# Mutational analysis of a minibinder against a Hymenobacter protein

The target was the Immunity protein 35 domain-containing protein from Hymenobacter.

Target sequence: MLTKQEARRVAQTALAVIQEMPGNADLGLVLIGPLATESDLAWVFPFNTSEYVQTGNVGAMAVGVGPILVNRATGVPFVAPPMPLEHLLAQYAASNGEPYNWF

Starting binder sequence: SFYQKKFKLPKFYLFAYKGLSGKYGVFIIFKEEPSEKQKEKIEKIVEKEAGNPENYPLFFEGKKVYIMLPPKINKERHKKLVEALKEFNLQ

Co-folded model of the target and the binder:
Amino acid sequence: MLTKQEARRVAQTALAVIQEMPGNADLGLVLIGPLATESDLAWVFPFNTSEYVQTGNVGAMAVGVGPILVNRATGVPFVAPPMPLEHLLAQYAASNGEPYNWF
Amino acid sequence: SFYQKKFKLPKFYLFAYKGLSGKYGVFIIFKEEPSEKQKEKIEKIVEKEAGNPENYPLFFEGKKVYIMLPPKINKERHKKLVEALKEFNLQ
């Protein structure tokens, strides 16, 4: 099973891909290390803009994405949709850590 | 890529977005936790503009409202929902 540090490296790589997508160049996305959470099937890595994380300015918040989940057994990352964490984890578990078309 | 617009309104911030999957949605942050009456009004607006909310995620968590629309909801329908929510007078 992946350690938190191994999983964070996977999440960082996934975040870099999101950051490089067209239209995202000015967002300055960062993982929010203190909010990282262990669950049964995945490590959960919340992220947002550096400005929002540092200042709490709601105007700088990136929405429309949820946290990056990293499967603890496989190391496969998943960029989750934006929903409350409890519901997200329940759906992740229902998919046996292999989410497909979530809605 | 995802896309968002923000509206600073008297009683809440409203974010209209298109997520990474290409699906449209709305995220609301109330300045004060919404009353049950306010939650019911939002649910009715969403149902009227986007269909039965049992068919897509609609969650209330503290001051936050998550509205994730199904794939069939296009840009024009998303815009209508956003305008209806902007016109919503908070109780």
């Amino acid at each position: 099973m992946l350690t938190k540090q191994e999983a964070r490296r996977v999440a960082q790589t996934a975040l870099a891909v999101i950051q490089e997508m067209p239209g995202n160049a000015d967002l300055g996305l960062v993982l929010i290390g203190p909010l990282a959470t262990e669950s049964d099937l995945a490590w959960v890595f919340p992220f947002n803009t550096s400005e929002y994380v540092q200042t709490g300015n709601v105007g700088a918040m990136a929405v429309g994405v949820g946290p990056i989940l990293v499967n603890r057994a496989t190391g496969v990352p998943f960029v989750a949709p934006p929903m409350p964490l409890e519901h997200l984890l329940a759906q992740y578990a229902a998919s046996n850590g292999e989410p497909y078309n979530w809605f | 890529s995802f896309y968002q617009k923000k509206f600073k309104l008297p009683k809440f911030y409203l974010f209209a977005y298109k997520g990474l999957s290409g699906k449209y949605g709305v995220f609301i942050i109330f300045k004060e936790e919404p009353s049950e009456k306010q939650k019911e009004k939002i649910e009715k607006i969403v149902e009227k503009e986007a269909g039965n909310p049992e068919n897509y995620p609609l969650f209330f968590e503290g001051k936050k409202v998550y509205i994730m629309l199904p794939p069939k909801i296009n840009k024009e329908r998303h815009k209508k929902l956003v305008e209806a929510l902007k016109e919503f007078n908070l109780q």

All structures and changes in binding were computational predictions, and none was checked by measurement.

## F27M/Y66Q/L69A/P70L

Binder strand residues F27 and Y66 contacted target V63 and P82–P84, respectively; L69 and P70 had no stable partners. The variant was a poorer predicted binder than the starting design, which remained the parent sequence, the best so far. M27 still reached target V63, but Q66 retained only P82, suggesting that the aromatic ring covered this nonpolar loop better.

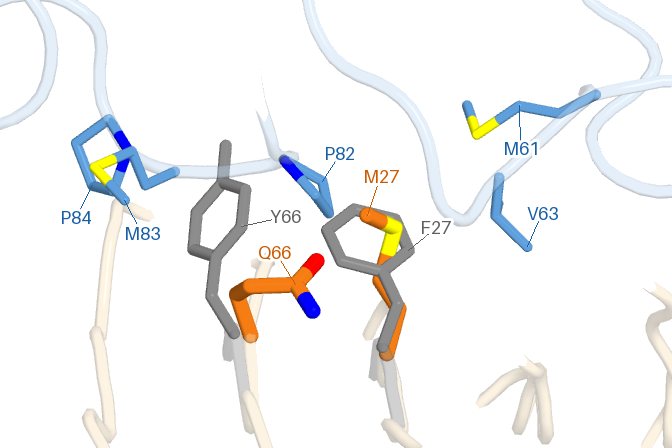
Y66Q and F27M near target M61, V63 and P82–P84, with old side chains gray, new ones orange and target residues blue. Each close-up shows one of several predicted models, with close polar atoms joined by dashes; the text follows the consensus of the predictions, so the two can differ.

## L20P/F59W/P70S

Binder loop residue L20 lay against target I18, M21, V65 and V79, and strand residue F59 against M83, P84 and H87; P70 lacked lasting contacts. This combination was a much poorer predicted binder and was discarded. Its placement was unreliable, leaving the cause uncertain, although tryptophan may have been too bulky at position 59.

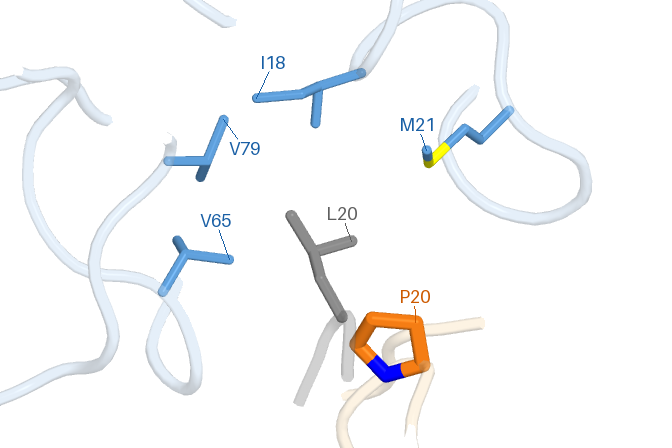
L20P overlaid on the parent pose, with target I18, M21, V65 and V79.

## K23G/F59D/M68A

In the binder's strands, K23 touched target F103, F59 covered M83, P84 and H87, and M68 met P81, P82 and F103. A much poorer predicted binder resulted, so the parent sequence stood. The pose shifted, and G23 and A68 lost their contacts. D59 kept target P84 and hydrogen-bonded to H87, which probably could not offset the lost hydrophobic packing.

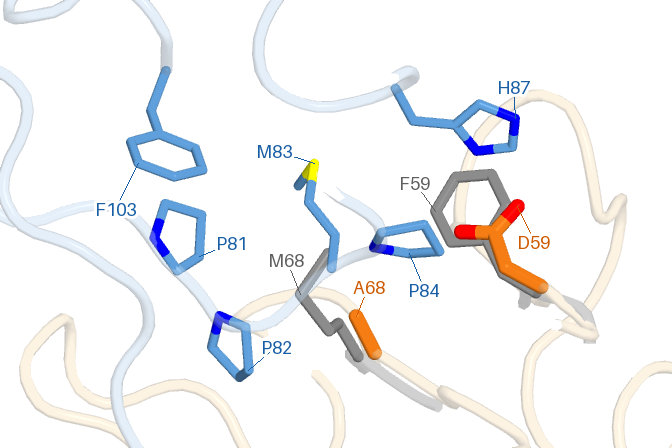
F59D and M68A with target P81–P84, H87 and F103.

## Y13R/L20Y/M68L/P70V

Binder strand residue Y13 rested on target V58, L20 on the patch around M21, and M68 on P81, P82 and F103; P70 had no regular partner. The variant was set aside as a far poorer predicted binder. No dependable complex emerged, so contacts could not explain the decline.

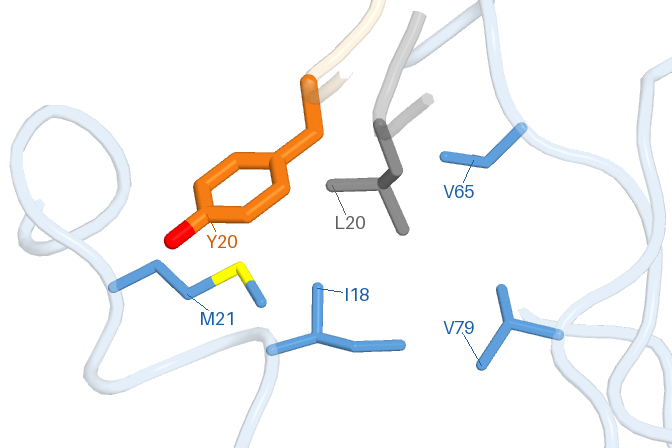
L20Y overlaid on the parent pose, with target I18, M21, V65 and V79.

## P57K/V82A

Binder P57, in a strand, contacted target F103, while helical V82 made no persistent contact. The pair gave a better predicted binder and became the parent sequence. K57 stayed against target F103; binder F27 gained target M61, and binder M68 lost target P82. These small changes offered no clear explanation, though lysine may have suited the strand better than proline, which lacks a backbone NH.

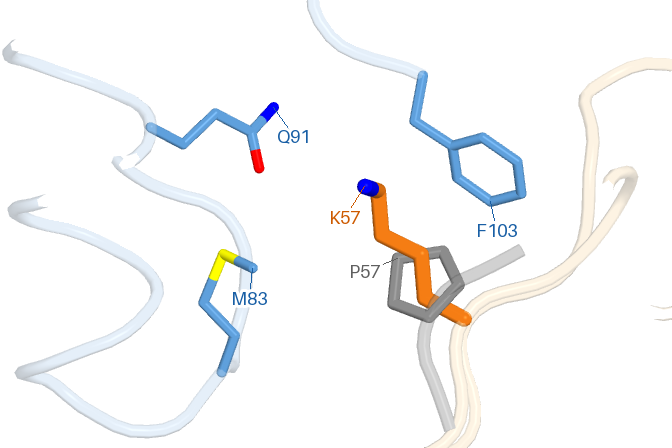
P57K with target M83, Q91 and F103.

## G19N/L20P/K79D

Binder strand residue G19 grazed target G64, L20 occupied the patch around M21, and helical K79 had no stable partner. This variant was a better predicted binder, and all three mutations were carried forward. N19 lay against target G64 and hydrogen-bonded to its backbone, plausibly helping because glycine leaves the main chain accessible. P20 retained only target M21 and V65, while binder F2, F15 and M68 gained target I18, M61 and P82, respectively. Proline at position 20 was therefore tolerated here, despite its presence in an earlier discarded variant.

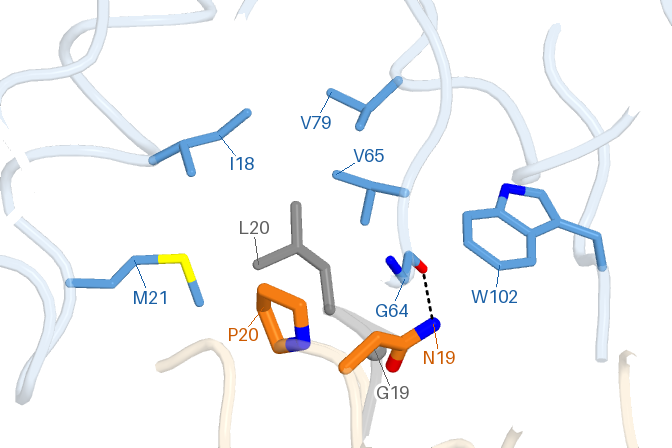
L20P and G19N with target I18, M21, G64, V65, V79 and W102.

## F15L/K23R/F59I

Binder strand residue F15 spanned target V58, M61 and V63, K23 skimmed W102 and F103, and F59 covered M83, P84 and H87. The outcome was a much poorer predicted binder, and it was dropped. R23 hydrogen-bonded to the target F103 backbone, but L15 lost M61 and I59 lost M83. Binder Q4 and N19 also lost hydrogen bonds. The smaller aliphatic side chains probably could not reach the methionines as the rings had.

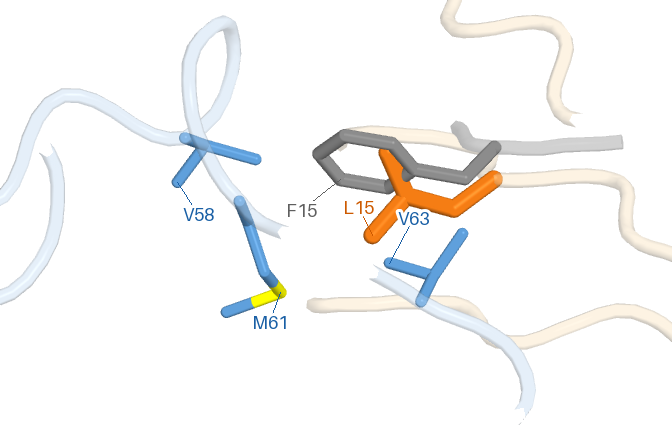
F15L with target V58, M61 and V63.

## F27L/E61I

Binder F27 sat against target M61 and V63, and binder E61, also in a strand, against P84. Mutating both produced a far poorer predicted binder, leaving the parent sequence unchanged. The binding mode was uncertain. As with F27M, losing the ring may have contributed, but neither mutation was tested alone.

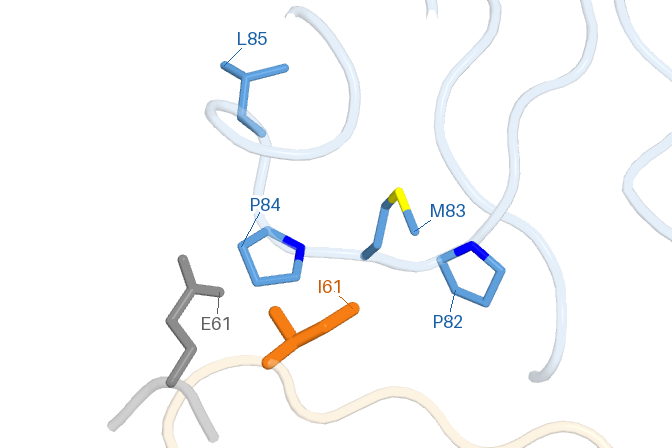
E61I with target P82, M83, P84 and L85.

## P20V/L69I

Binder P20 contacted target M21 and V65, whereas L69 only brushed F103. The variant proved a poorer predicted binder and was not retained. V20 kept only target M21, and I69 remained marginal. Binder K57 gained a hydrogen bond to the target W102 backbone, but binder Q4 lost its bond to target M61. Proline may have held the loop in a more suitable shape.

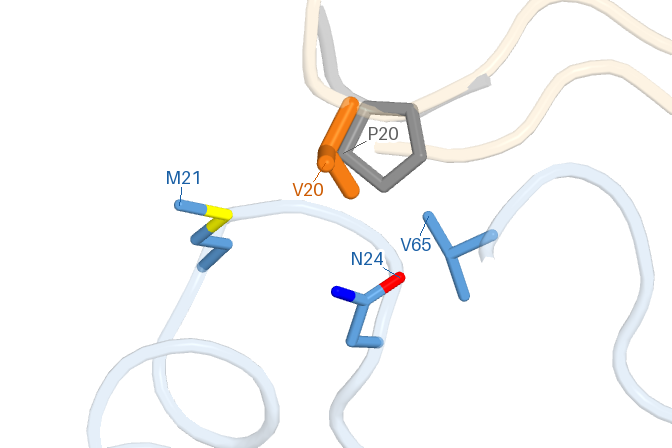
P20V with target M21, N24 and V65.

## F2V/Q4E/Y13R

Near the binder's N terminus, F2 nestled among target I18, L27, A62, V63 and V65, and Q4 hydrogen-bonded to the M61 backbone; Y13 touched V58. The variant was a comparable predicted binder, and the parent sequence was kept. V2 and E4 largely disengaged, but R13 contacted target V58 and G59, and binder Y3 moved onto target A62 and V63. This substitute aromatic packing may have compensated.

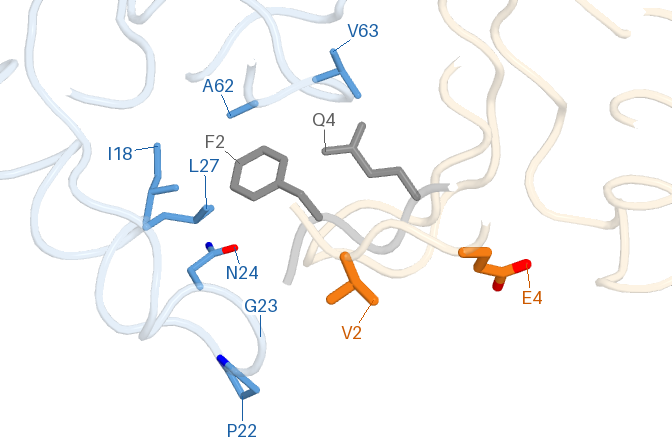
F2V and Q4E with target I18, P22–N24, L27, A62 and V63.

## F2H/Y56F/F59M

Binder F2 filled the hydrophobic site around target L27, Y56 grazed F103, and F59 covered M83, P84 and H87. These mutations made a much poorer predicted binder and were rejected. The complex could not be modelled reliably. Since a variant lacking F2 had been tolerated, replacing F59 was a plausible cause, though polar histidine may also have fitted badly.

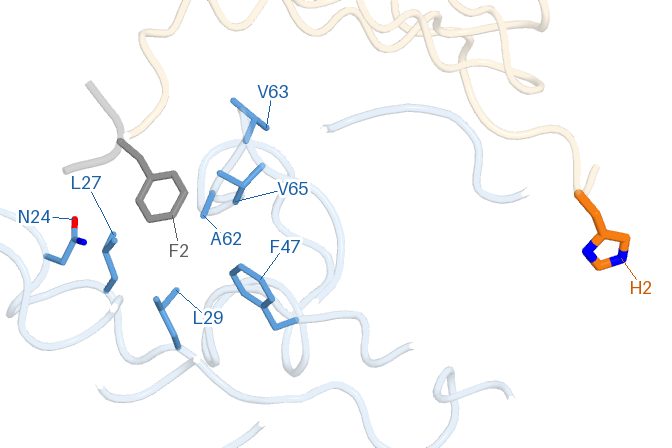
F2H overlaid on the parent pose, with target L27, L29, F47, A62, V63 and V65.

## F15Q/N19D/K57P

Binder F15 contacted target V58, M61 and V63, N19 hydrogen-bonded to G64, and K57 touched F103. Relative to the parent sequence, which stayed, this was a far poorer predicted binder. No trustworthy pose was found. Glutamine may have suited the hydrophobic patch poorly, and aspartate lacks asparagine's side-chain hydrogen-bond donor.

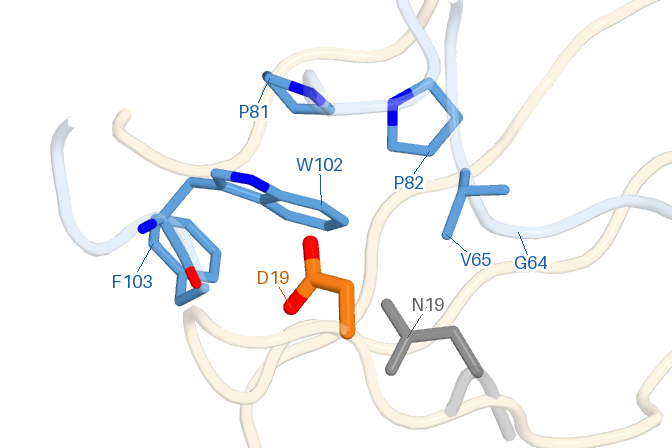
N19D overlaid on the parent pose, with target G64, V65, P81, P82, W102 and F103.

## N19A/I29V/E61S

In the binder's strands, N19 bonded to the target G64 backbone, I29 met M61, and E61 met P84. Shortening all three yielded a much poorer predicted binder, which was abandoned. Its orientation was unresolved, but alanine cannot form the side-chain hydrogen bond, and valine and serine may have fallen short of their partners.

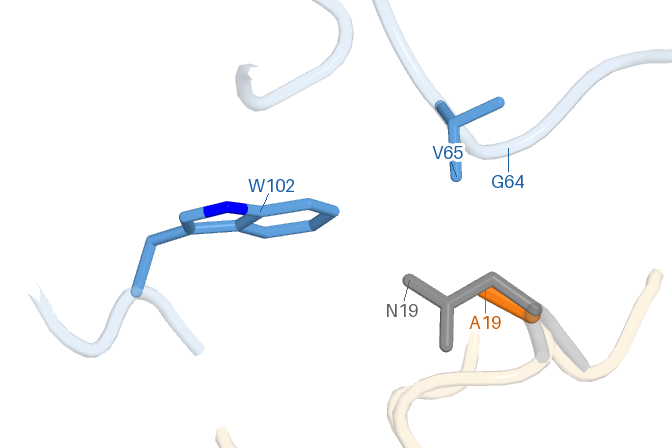
N19A overlaid on the parent pose, with target G64, V65 and W102.

## S1Y/Y17H/F59N/L69M

Binder strand residue Y17 lay over target V63 and G64, and F59 over M83, P84 and H87; S1 and L69 lightly touched M21–N24 and F103, respectively. The variant was a far poorer predicted binder and went no further. Its placement was doubtful, although smaller, more polar residues at 17 and 59 probably weakened the packing.

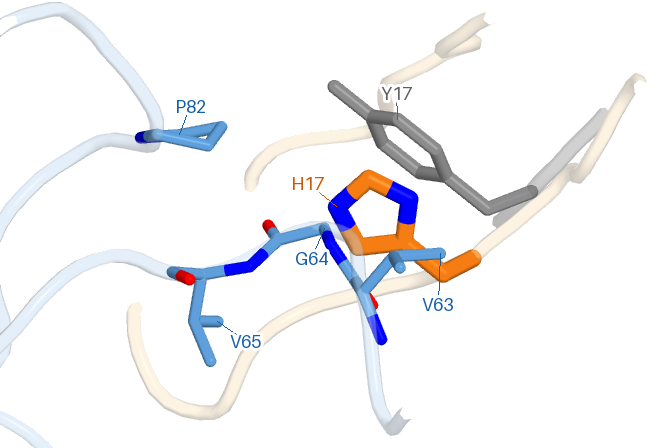
Y17H overlaid on the parent pose, with target V63–V65 and P82.

## S1G/K64R/P70R/K72N

Binder loop residues S1 and P70 skimmed target M21–N24 and F103, respectively, while K64 and K72 lacked stable contacts. A better predicted binder emerged and became the parent sequence. G1 formed a main-chain hydrogen bond with target P22, R70 lay against F103, and R64 brushed Y52 and M61; N72 remained unengaged. Binder K57 also bonded to the target W102 backbone. Glycine's flexibility and a possible cation–π interaction from R70 may both have helped.

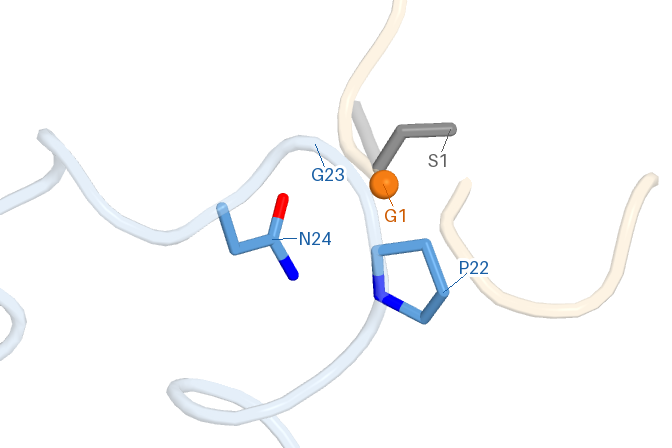
S1G with target P22, G23 and N24.

## G1L/Q4D/K6R/L69V

Binder G1, Q4 and K6 hydrogen-bonded to the target backbone at P22, at M61 and V63, and at G59, respectively; L69 grazed F103. This set was a poorer predicted binder and was not adopted. L1 bonded to target N24 instead, R6 added a bond to M61, and V69 stayed marginal. D4 lost contact, as E4 had, probably because a carboxylate cannot donate hydrogen bonds. Here the gains elsewhere apparently did not compensate.

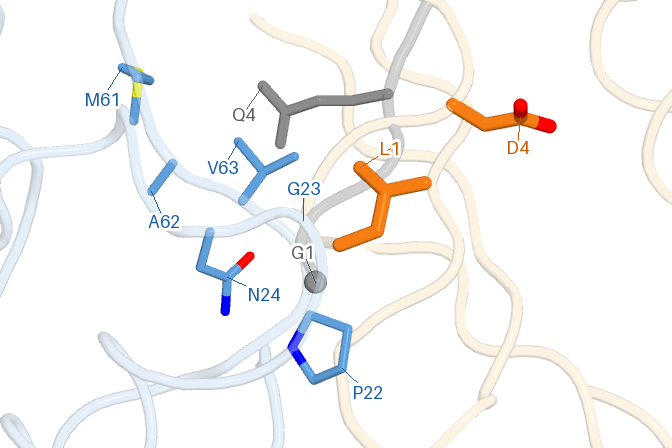
G1L and Q4D with target P22–N24 and M61–V63.

## Best design and favored features

The best design carried S1G/G19N/L20P/P57K/K64R/P70R/K72N/K79D/V82A. It was a far better predicted binder than the starting design, with a confidently modelled interface.

Final binder sequence: GFYQKKFKLPKFYLFAYKNPSGKYGVFIIFKEEPSEKQKEKIEKIVEKEAGNPENYKLFFEGKRVYIMLRPNINKERHDKLAEALKEFNLQ

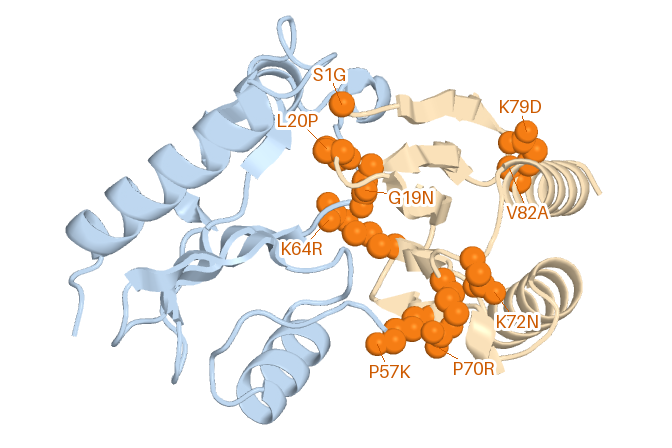
The final complex, with target pale blue, binder pale orange and side chains that differ from the start as orange spheres.

Because mutations were tested in groups, individual preferences remained inferences. The predictions favored large hydrophobic side chains on the binder's strands: F15, Y17, F27 and I29 over target V58–G64, and F59, Y66 and M68 over target P81–H87. Every variant replacing binder F59 was a much poorer predicted binder, as was every one replacing F15, E61 or M68.

Around this core, the predictions favored hydrogen-bond donors facing the target backbone, namely binder Q4, K6, N19 and K57. They also favored long, basic side chains at binder positions 57 and 70 beside target F103, glycine at position 1 and proline at 20. Binder F2 and Y13 made contacts but appeared more replaceable. The predictions argued against shrinking the core side chains, making them polar, or introducing aspartate in place of the amides at binder positions 4 and 19.